Redesigning a minibinder for SUS1

The target was the transcription and mRNA export factor SUS1 from Komagataella.

Target sequence: MTNSDVQHLKQQIQDVLVESGKYDELSNFLRSKLYQVGWTDEINRLTQSIVTNEAKPTFSNVIERIEPKAMDIVPEHIKTEILAKIEEFLKDVVPK

Starting binder: MKKLSEKLAKKIAKKLLDKNKSIKDKDKIFEEVIKEYGLDGVPDLIEEVVEFGYLFPKFLANL

Modelled complex:
Amino acid sequence: MTNSDVQHLKQQIQDVLVESGKYDELSNFLRSKLYQVGWTDEINRLTQSIVTNEAKPTFSNVIERIEPKAMDIVPEHIKTEILAKIEEFLKDVVPK
Amino acid sequence: MKKLSEKLAKKIAKKLLDKNKSIKDKDKIFEEVIKEYGLDGVPDLIEEVVEFGYLFPKFLANL
Repeated sequence: MTNSDVQHLKQQIQDVLVESGKYDELSNFLRSKLYQVGWTDEINRLTQSIVTNEAKPTFSNVIERIEPKAMDIVPEHIKTEILAKIEEFLKDVVPK
Repeated sequence: MKKLSEKLAKKIAKKLLDKNKSIKDKDKIFEEVIKEYGLDGVPDLIEEVVEFGYLFPKFLANL
């Protein structure tokens, strides 16, 4: 299985989640969990720091700086829970 | 100074995540948000964008 095949499969999985409405559902669930552990507050602090320290903040620059940190500060149990929900959904859409 | 509502922030975040928009177009949308609403709304907007459009795809990449 090539790297190109893996990327195509991951895109197909994302497309299925979007078409089913599950992507929105899982994103809302994730937001609630992240808010409870203080992730939301930390991202807000980082974003405010970036935009107040930049002479001309742009969307691309802000996102480039926030995205790696956003992933790094997600608690492990939330990552595990989200992955389990995605796997559970994928089992439901695959015939036996 | 206008205040950026949660509903409007979600609408703007969806525009910023539109695959058909160029990076240049997205930067322009962001600039207009700062011009109209100031910097106060930017953290909430970025939070919406990151949660909905970047964090979740990264989880898929780790499957």

All structures and outcomes here were computed, with each effect judged by comparing predicted interfaces rather than by measurement.

Round 1. The binder took lysine in place of Leu16, glutamine in place of both Leu39 and Val50, and methionine in place of Phe56. The old residues had touched, respectively, the target's Phe59, Val51, Trp39 and a patch of Leu17, Tyr23, Leu26, Ile82 and Ile86. When these changes went in, predicted affinity fell sharply, and the starting binder remained the working design. The variant could not be placed reliably, probably because three hydrophobic contact residues had become polar at once.

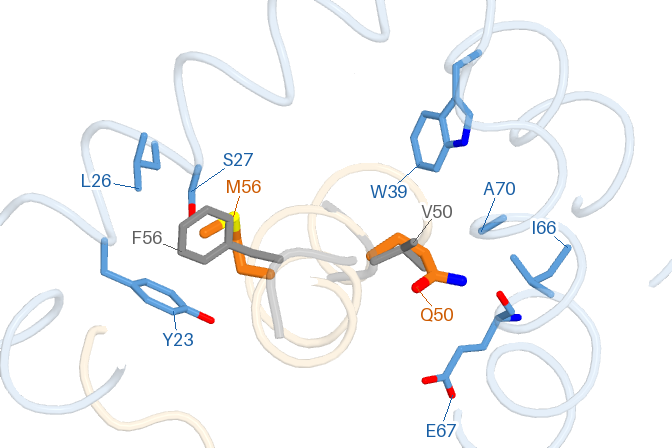
Methionine in place of Phe56 and glutamine in place of Val50 near target Tyr23, Leu26 and Trp39, with old side chains gray, new ones orange and target residues blue. Each close-up shows one of several predicted models, with close polar atoms joined by dashes; the text counts only contacts that most of the models share.

Round 2. Threonine went in place of Val42, which had grazed target Thr47 and Val51, and leucine in place of Val49, which had rested on target Phe59. The predicted binding verdict was a decline, and both were dropped. Binder Leu49 reached target Phe59 and Ile63, but binder Ile46 lost those same partners, suggesting that the longer side chain displaced its neighbor.

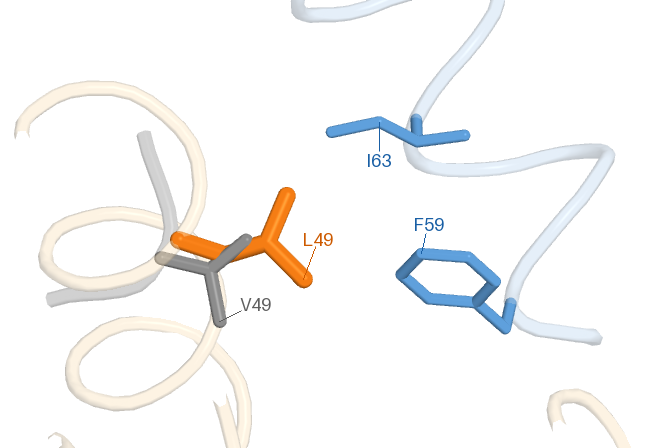
Leucine in place of Val49, with target Phe59 and Ile63.

Round 3. Leucine went in place of Asp27, which had hydrogen-bonded to the target backbone at Phe59 and Ser60, and glutamate in place of Leu60, which had lain against target Gln14, Leu17 and Ile86. For this variant, computed affinity dropped steeply, and it was discarded. No dependable complex emerged. Leucine's side chain cannot hydrogen-bond, and glutamate brought charge to a largely nonpolar patch, so either could have been responsible.

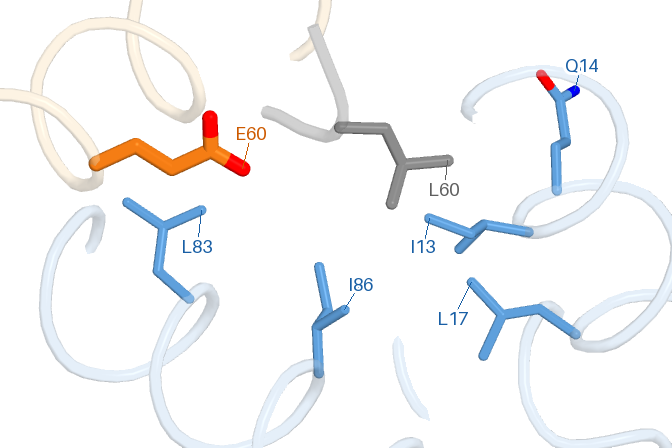
Glutamate in place of Leu60, laid onto the earlier pose beside target Gln14, Leu17 and Ile86.

Round 4. Leucine went in place of Lys19, which had brushed target Gln11, and valine in place of Phe56, which had spanned the target patch around Tyr23 and Ile86. Modelled binding went down, and neither was kept. Binder Leu19 found no lasting partner, while Val56 met only target Leu30 and contacts shifted elsewhere. Valine was probably too short to fill the ring's space.

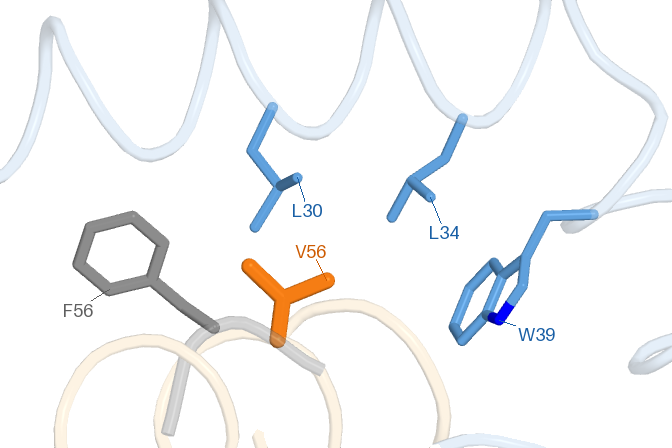
Valine in place of Phe56 near target Leu30, Leu34 and Trp39, with the old binder laid onto the new pose.

Round 5. The one change was leucine in place of Ile23, which had only skimmed target Ser60. With it, the target was predicted to find the binder an essentially unchanged partner, so the working design stood. The leucine made no consistent contact, as might be expected at the interface's edge.

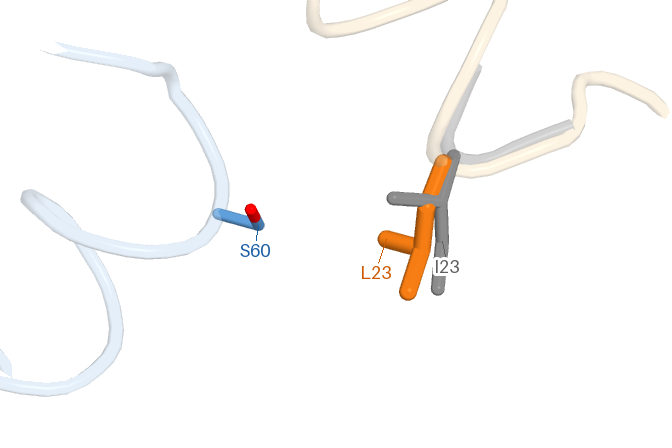
Leucine in place of Ile23, with target Ser60.

Round 6. Leucine went in place of both Lys26, which had leaned on target Phe59, and Val50, which had touched target Trp39. The variant was predicted to engage the target about as strongly as the working design did, and was not adopted. Binder Leu26 kept the lysine's contact, and Leu50 added target Ile66, Glu67 and Ala70. Binder Phe56 lost target Ile82, which may have offset the gain.

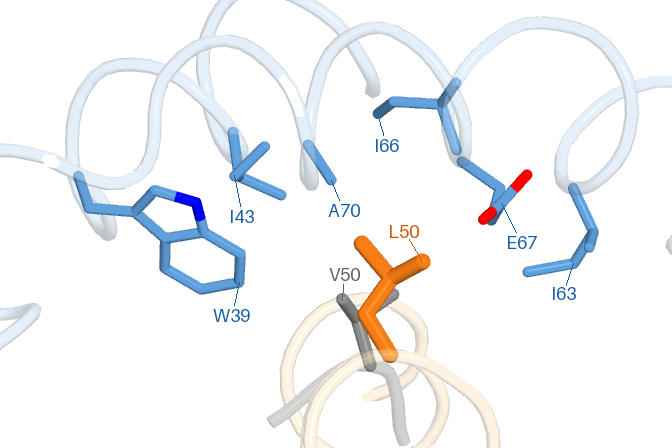
Leucine in place of Val50, with target Trp39, Ile66, Glu67 and Ala70.

Round 7. The binder took serine in place of Asp27, tyrosine in place of Glu48, and isoleucine in place of both Phe56 and Pro57. On the target, the aspartate had bonded to the backbone, the glutamate had paired with Arg31, the phenylalanine had covered the Tyr23 patch, and the proline had grazed Gln14 and Tyr23. Together these changes lowered predicted affinity and were set aside. Binder Ser27 lost the backbone bonds, Tyr48 lay against target Arg31 without a salt bridge, and Ile56 no longer reached target Leu17, Ile82 or Ile86. These losses probably outweighed binder Ile57's closer contact with target Gln14.

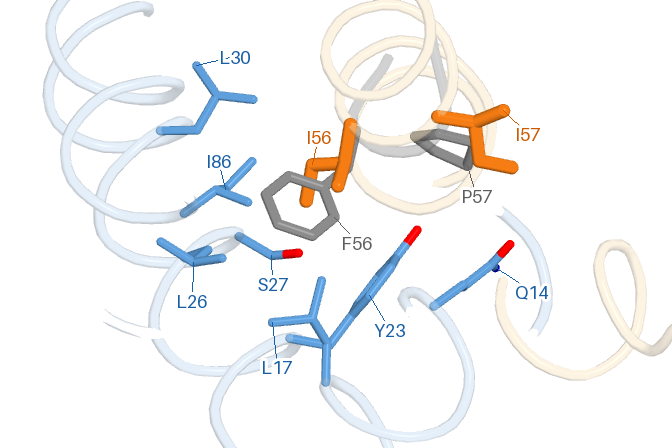
Isoleucine in place of Phe56 and Pro57, with target Gln14, Tyr23, Leu26 and Ser27.

Round 8. Aspartate went in place of Glu48, a salt-bridge partner of target Arg31. The computed verdict on binding was steady, and the glutamate stayed. The shorter acid kept the bridge, although binder Glu6 lost its own to that arginine. Charge seemed to matter more here than length.

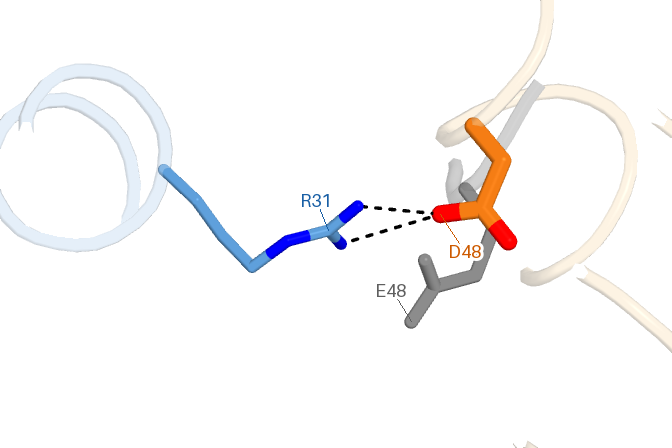
Aspartate in place of Glu48, with target Arg31.

Round 9. The binder took asparagine in place of Glu47, leucine in place of Val50, and isoleucine in place of both Glu51 and Leu55. Both glutamates had formed salt bridges with target Arg31, the first also touching target Thr40. The second, like the valine, had touched target Trp39, and the leucine had sat among target Leu30, Trp39, Met71 and Val74. For this variant, predicted affinity improved, and it became the working design.

Binder Asn47 hydrogen-bonded to target Asn44, Leu50 again extended to target Ile66, Glu67 and Ala70, and Ile55 kept its predecessor's partners. Binder Ile51 nestled against target Leu30, Arg31, Leu34 and Trp39, and binder Lys14 gained a salt bridge to target Asp24. That mostly hydrophobic cluster around Trp39 plausibly suited a hydrocarbon better than an acid, though no single change could be credited.

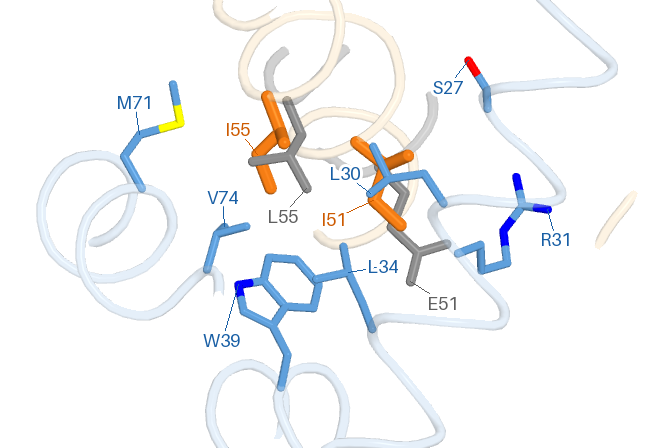
Isoleucine in place of Leu55 and Glu51, with target Leu30, Arg31, Leu34, Trp39, Met71 and Val74.

Round 10. Asparagine went in place of Pro43, which had touched target Asn44 and Thr47, and serine in place of Tyr54, which had covered target Ile63, Glu67 and Met71. Modelled binding stayed put, and neither was retained. Binder Asn43 kept only target Asn44, while Ser54 hydrogen-bonded to target Glu67, perhaps compensating for the missing ring.

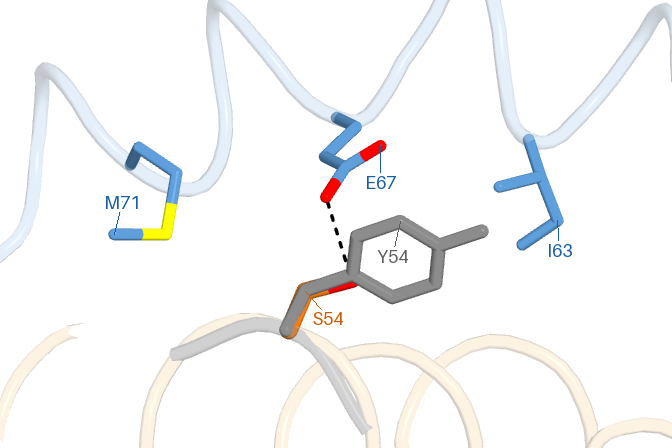
Serine in place of Tyr54, with target Ile63, Glu67 and Met71.

Round 11. Glycine went in place of Leu16, which had rested on target Phe59, and histidine in place of Glu48, still paired with target Arg31. The target was predicted to find this variant a looser partner, so it was dropped. Binder His48 touched the arginine without a salt bridge, and both Gly16 and Ile46 of the binder lost target Phe59. The missing charge, the lost packing or glycine's tendency to loosen helices could each have contributed.

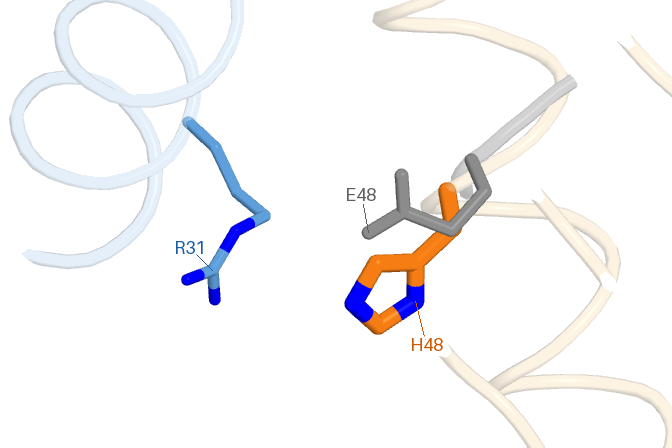
Histidine in place of Glu48, with target Arg31.

Round 12. Glutamine went in place of Lys26, which had lain against target Phe59. The variant was expected to engage the target about as strongly as the working design, which was left as it was. Glutamine kept the contact, as leucine had earlier, suggesting that it depended on the side chain's carbons rather than its charge.

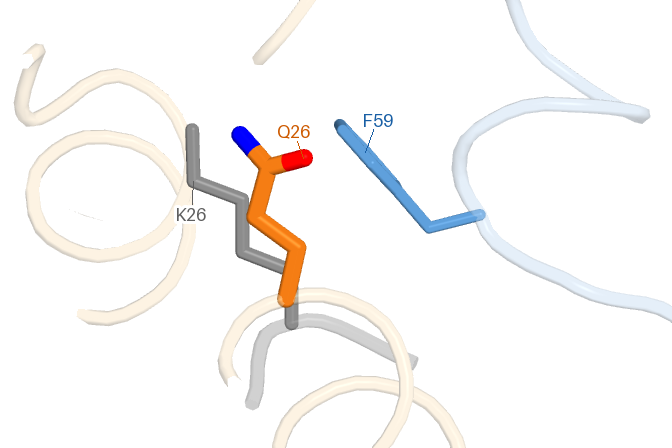
Glutamine in place of Lys26, with target Phe59.

Round 13. Isoleucine went in place of Leu63, the binder's last residue, which had touched target Ile13, Leu83 and Ile86. Predicted affinity held, and the leucine stayed. Only the contact with target Ile86 survived, so this chain end probably contributed little.

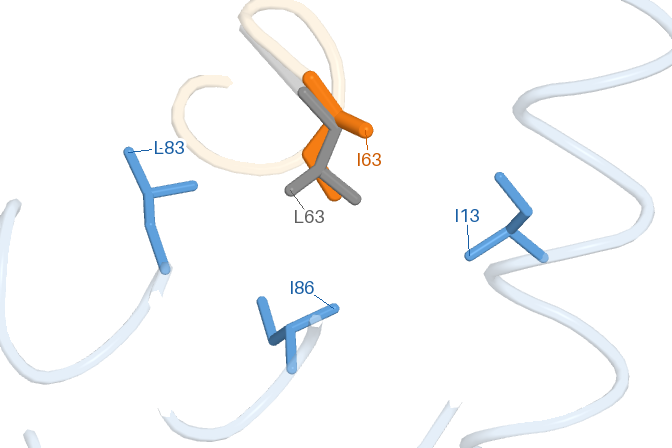
Isoleucine in place of Leu63, with target Ile13, Leu83 and Ile86.

Round 14. Isoleucine went in place of the binder's Phe59, which had touched target Leu30, Val74, Lys79 and Ile82. The predicted binding verdict was an improvement, and the change entered the working design. The isoleucine gave up target Leu30 and Val74, kept Lys79 and Ile82, and added Leu83, while binder Asn47 gained target Trp39. As the only change, it accounted for the gain, perhaps because a compact side chain let the helix seat better than the ring had.

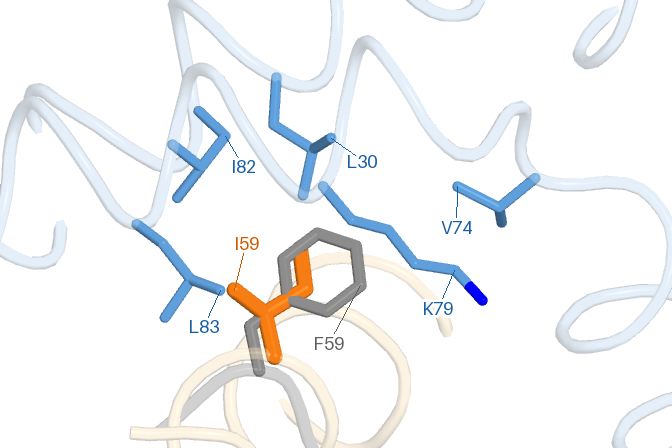
Isoleucine in place of binder Phe59, with target Lys79, Ile82 and Leu83.

Round 15. The binder took threonine in place of Pro43, tryptophan in place of Ile46, asparagine in place of Leu50, and methionine in place of Ile51. On the target, the proline had touched Asn44 and Thr47, the first isoleucine Thr47, Phe59, Val62 and Ile63, and the other two the surface around Trp39. For this variant, computed affinity declined greatly, and it was discarded. Binder Trp46 added target Val51, but Thr43 lost contact, Asn50 merely grazed target Arg31, and Met51 moved to target Ile43 and Ile63. The bulky ring and the loss of a hydrophobic anchor may together have shifted the helix.

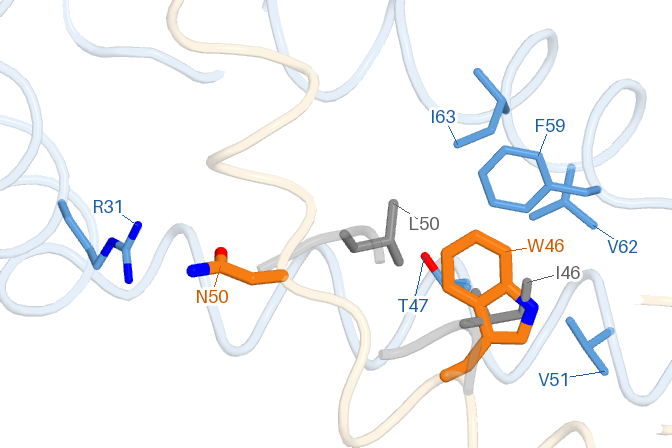
Tryptophan in place of Ile46 and asparagine in place of Leu50 near target Arg31, Val51, Phe59 and Ile63, with the old binder laid onto the new pose.

Round 16. Leucine went in place of both Phe52 and Phe56. The first had touched target Tyr23 and Ser27, its backbone hydrogen-bonding to that tyrosine, and the second had touched target Tyr23, Leu26, Ile82 and Ile86. Modelled binding went up, and both joined the working design. Binder Leu52 kept the hydrogen bond, while Leu56 traded the two target isoleucines for Ser27 and Leu30. Leucine may have fitted here better than valine or isoleucine, which branch closer to the backbone, but position 56 was never changed alone.

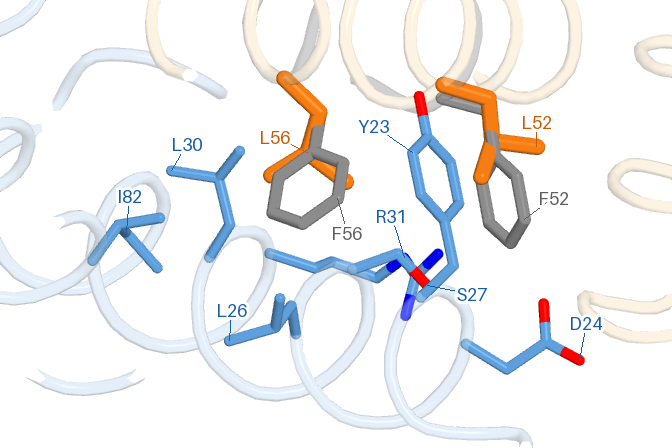
Leucine in place of Phe56 and Phe52, with target Tyr23, Leu26, Ser27 and Leu30.

Round 17. Lysine went in place of Leu39, which had touched target Val51, and serine in place of Ala61, whose backbone had hydrogen-bonded to target Lys10. The target was predicted to find the binder much the same partner, and neither was carried forward. Binder Ser61 kept that bond, which needs no particular side chain. Binder Lys39 touched target Val51 and Pro57 and bonded to the target backbone at Val51 and Glu54, gains possibly offset by binder Leu50 losing target Ile66.

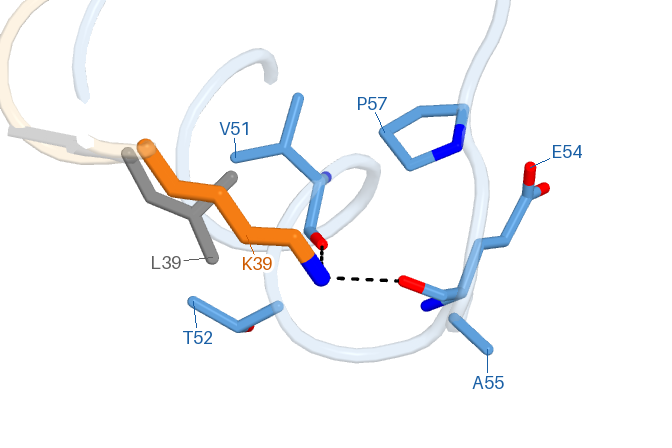
Lysine in place of Leu39, with target Val51, Glu54 and Pro57.

Round 18. Glutamine went in place of Ile23, at the fringe near target Ser60, and histidine in place of Ile46, which had sat against target Thr47, Phe59, Val62 and Ile63. The variant was predicted to engage the target far less strongly than the working design, and was dropped. Binder Gln23 stayed peripheral, while His46 lost target Phe59 and Leu50 lost target Ile66. A polar ring in a hydrophobic pocket was the likelier cause, though it was not tested alone.

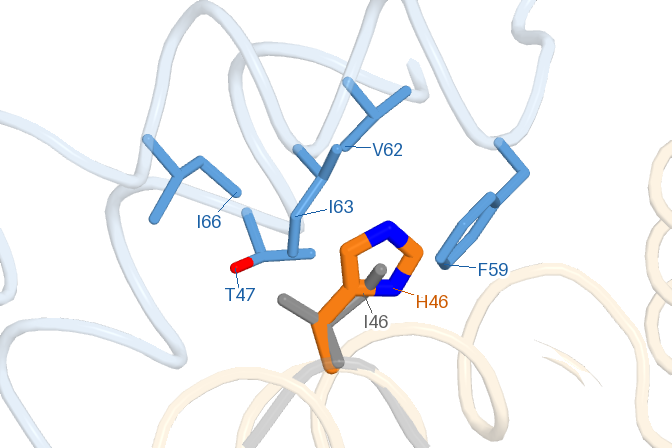
Histidine in place of Ile46, with target Thr47, Phe59, Val62 and Ile63.

The best design overall came from round 16 and included the changes from rounds 9 and 14. It had a confidently modelled interface and was predicted to bind far better than the starting binder.

Final binder: MKKLSEKLAKKIAKKLLDKNKSIKDKDKIFEEVIKEYGLDGVPDLINEVLILGYILPKILANL

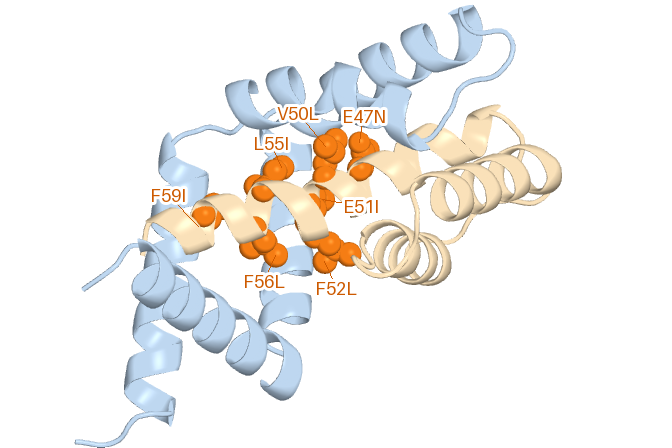
The whole final complex, with the target pale blue, the binder pale orange and side chains that differ from the start as orange spheres.

For this target, the predictions favored medium-sized aliphatic side chains along the binder's third helix. Binder Ile46 and Val49 met target Phe59 and Ile63, and binder Leu50, Ile51 and Ile55 covered the surface around target Trp39 and Leu30. Binder Leu52 and Leu56 faced target Tyr23, while Ile59 and Leu60 served the patch formed by target Leu17, Ile82, Leu83 and Ile86. Only the isoleucine at position 59 was shown to help on its own.

Around that core, the predictions favored keeping binder Leu16 and Phe30 against target Phe59, binder Asp27 bonded to the target backbone, and an acid at binder position 48 facing target Arg31. The neutral binder Asn47, bonded to target Asn44, also belonged to the favored design. Binder positions 23, 26, 54, 61 and 63 tolerated some substitution. The changes to avoid, all judged from combined variants, were polar or charged residues at binder positions 46, 50 and 60, extra bulk at 46 or 49, valine or isoleucine at 56, and loss of the leucine at 16 or the acids at 27 and 48.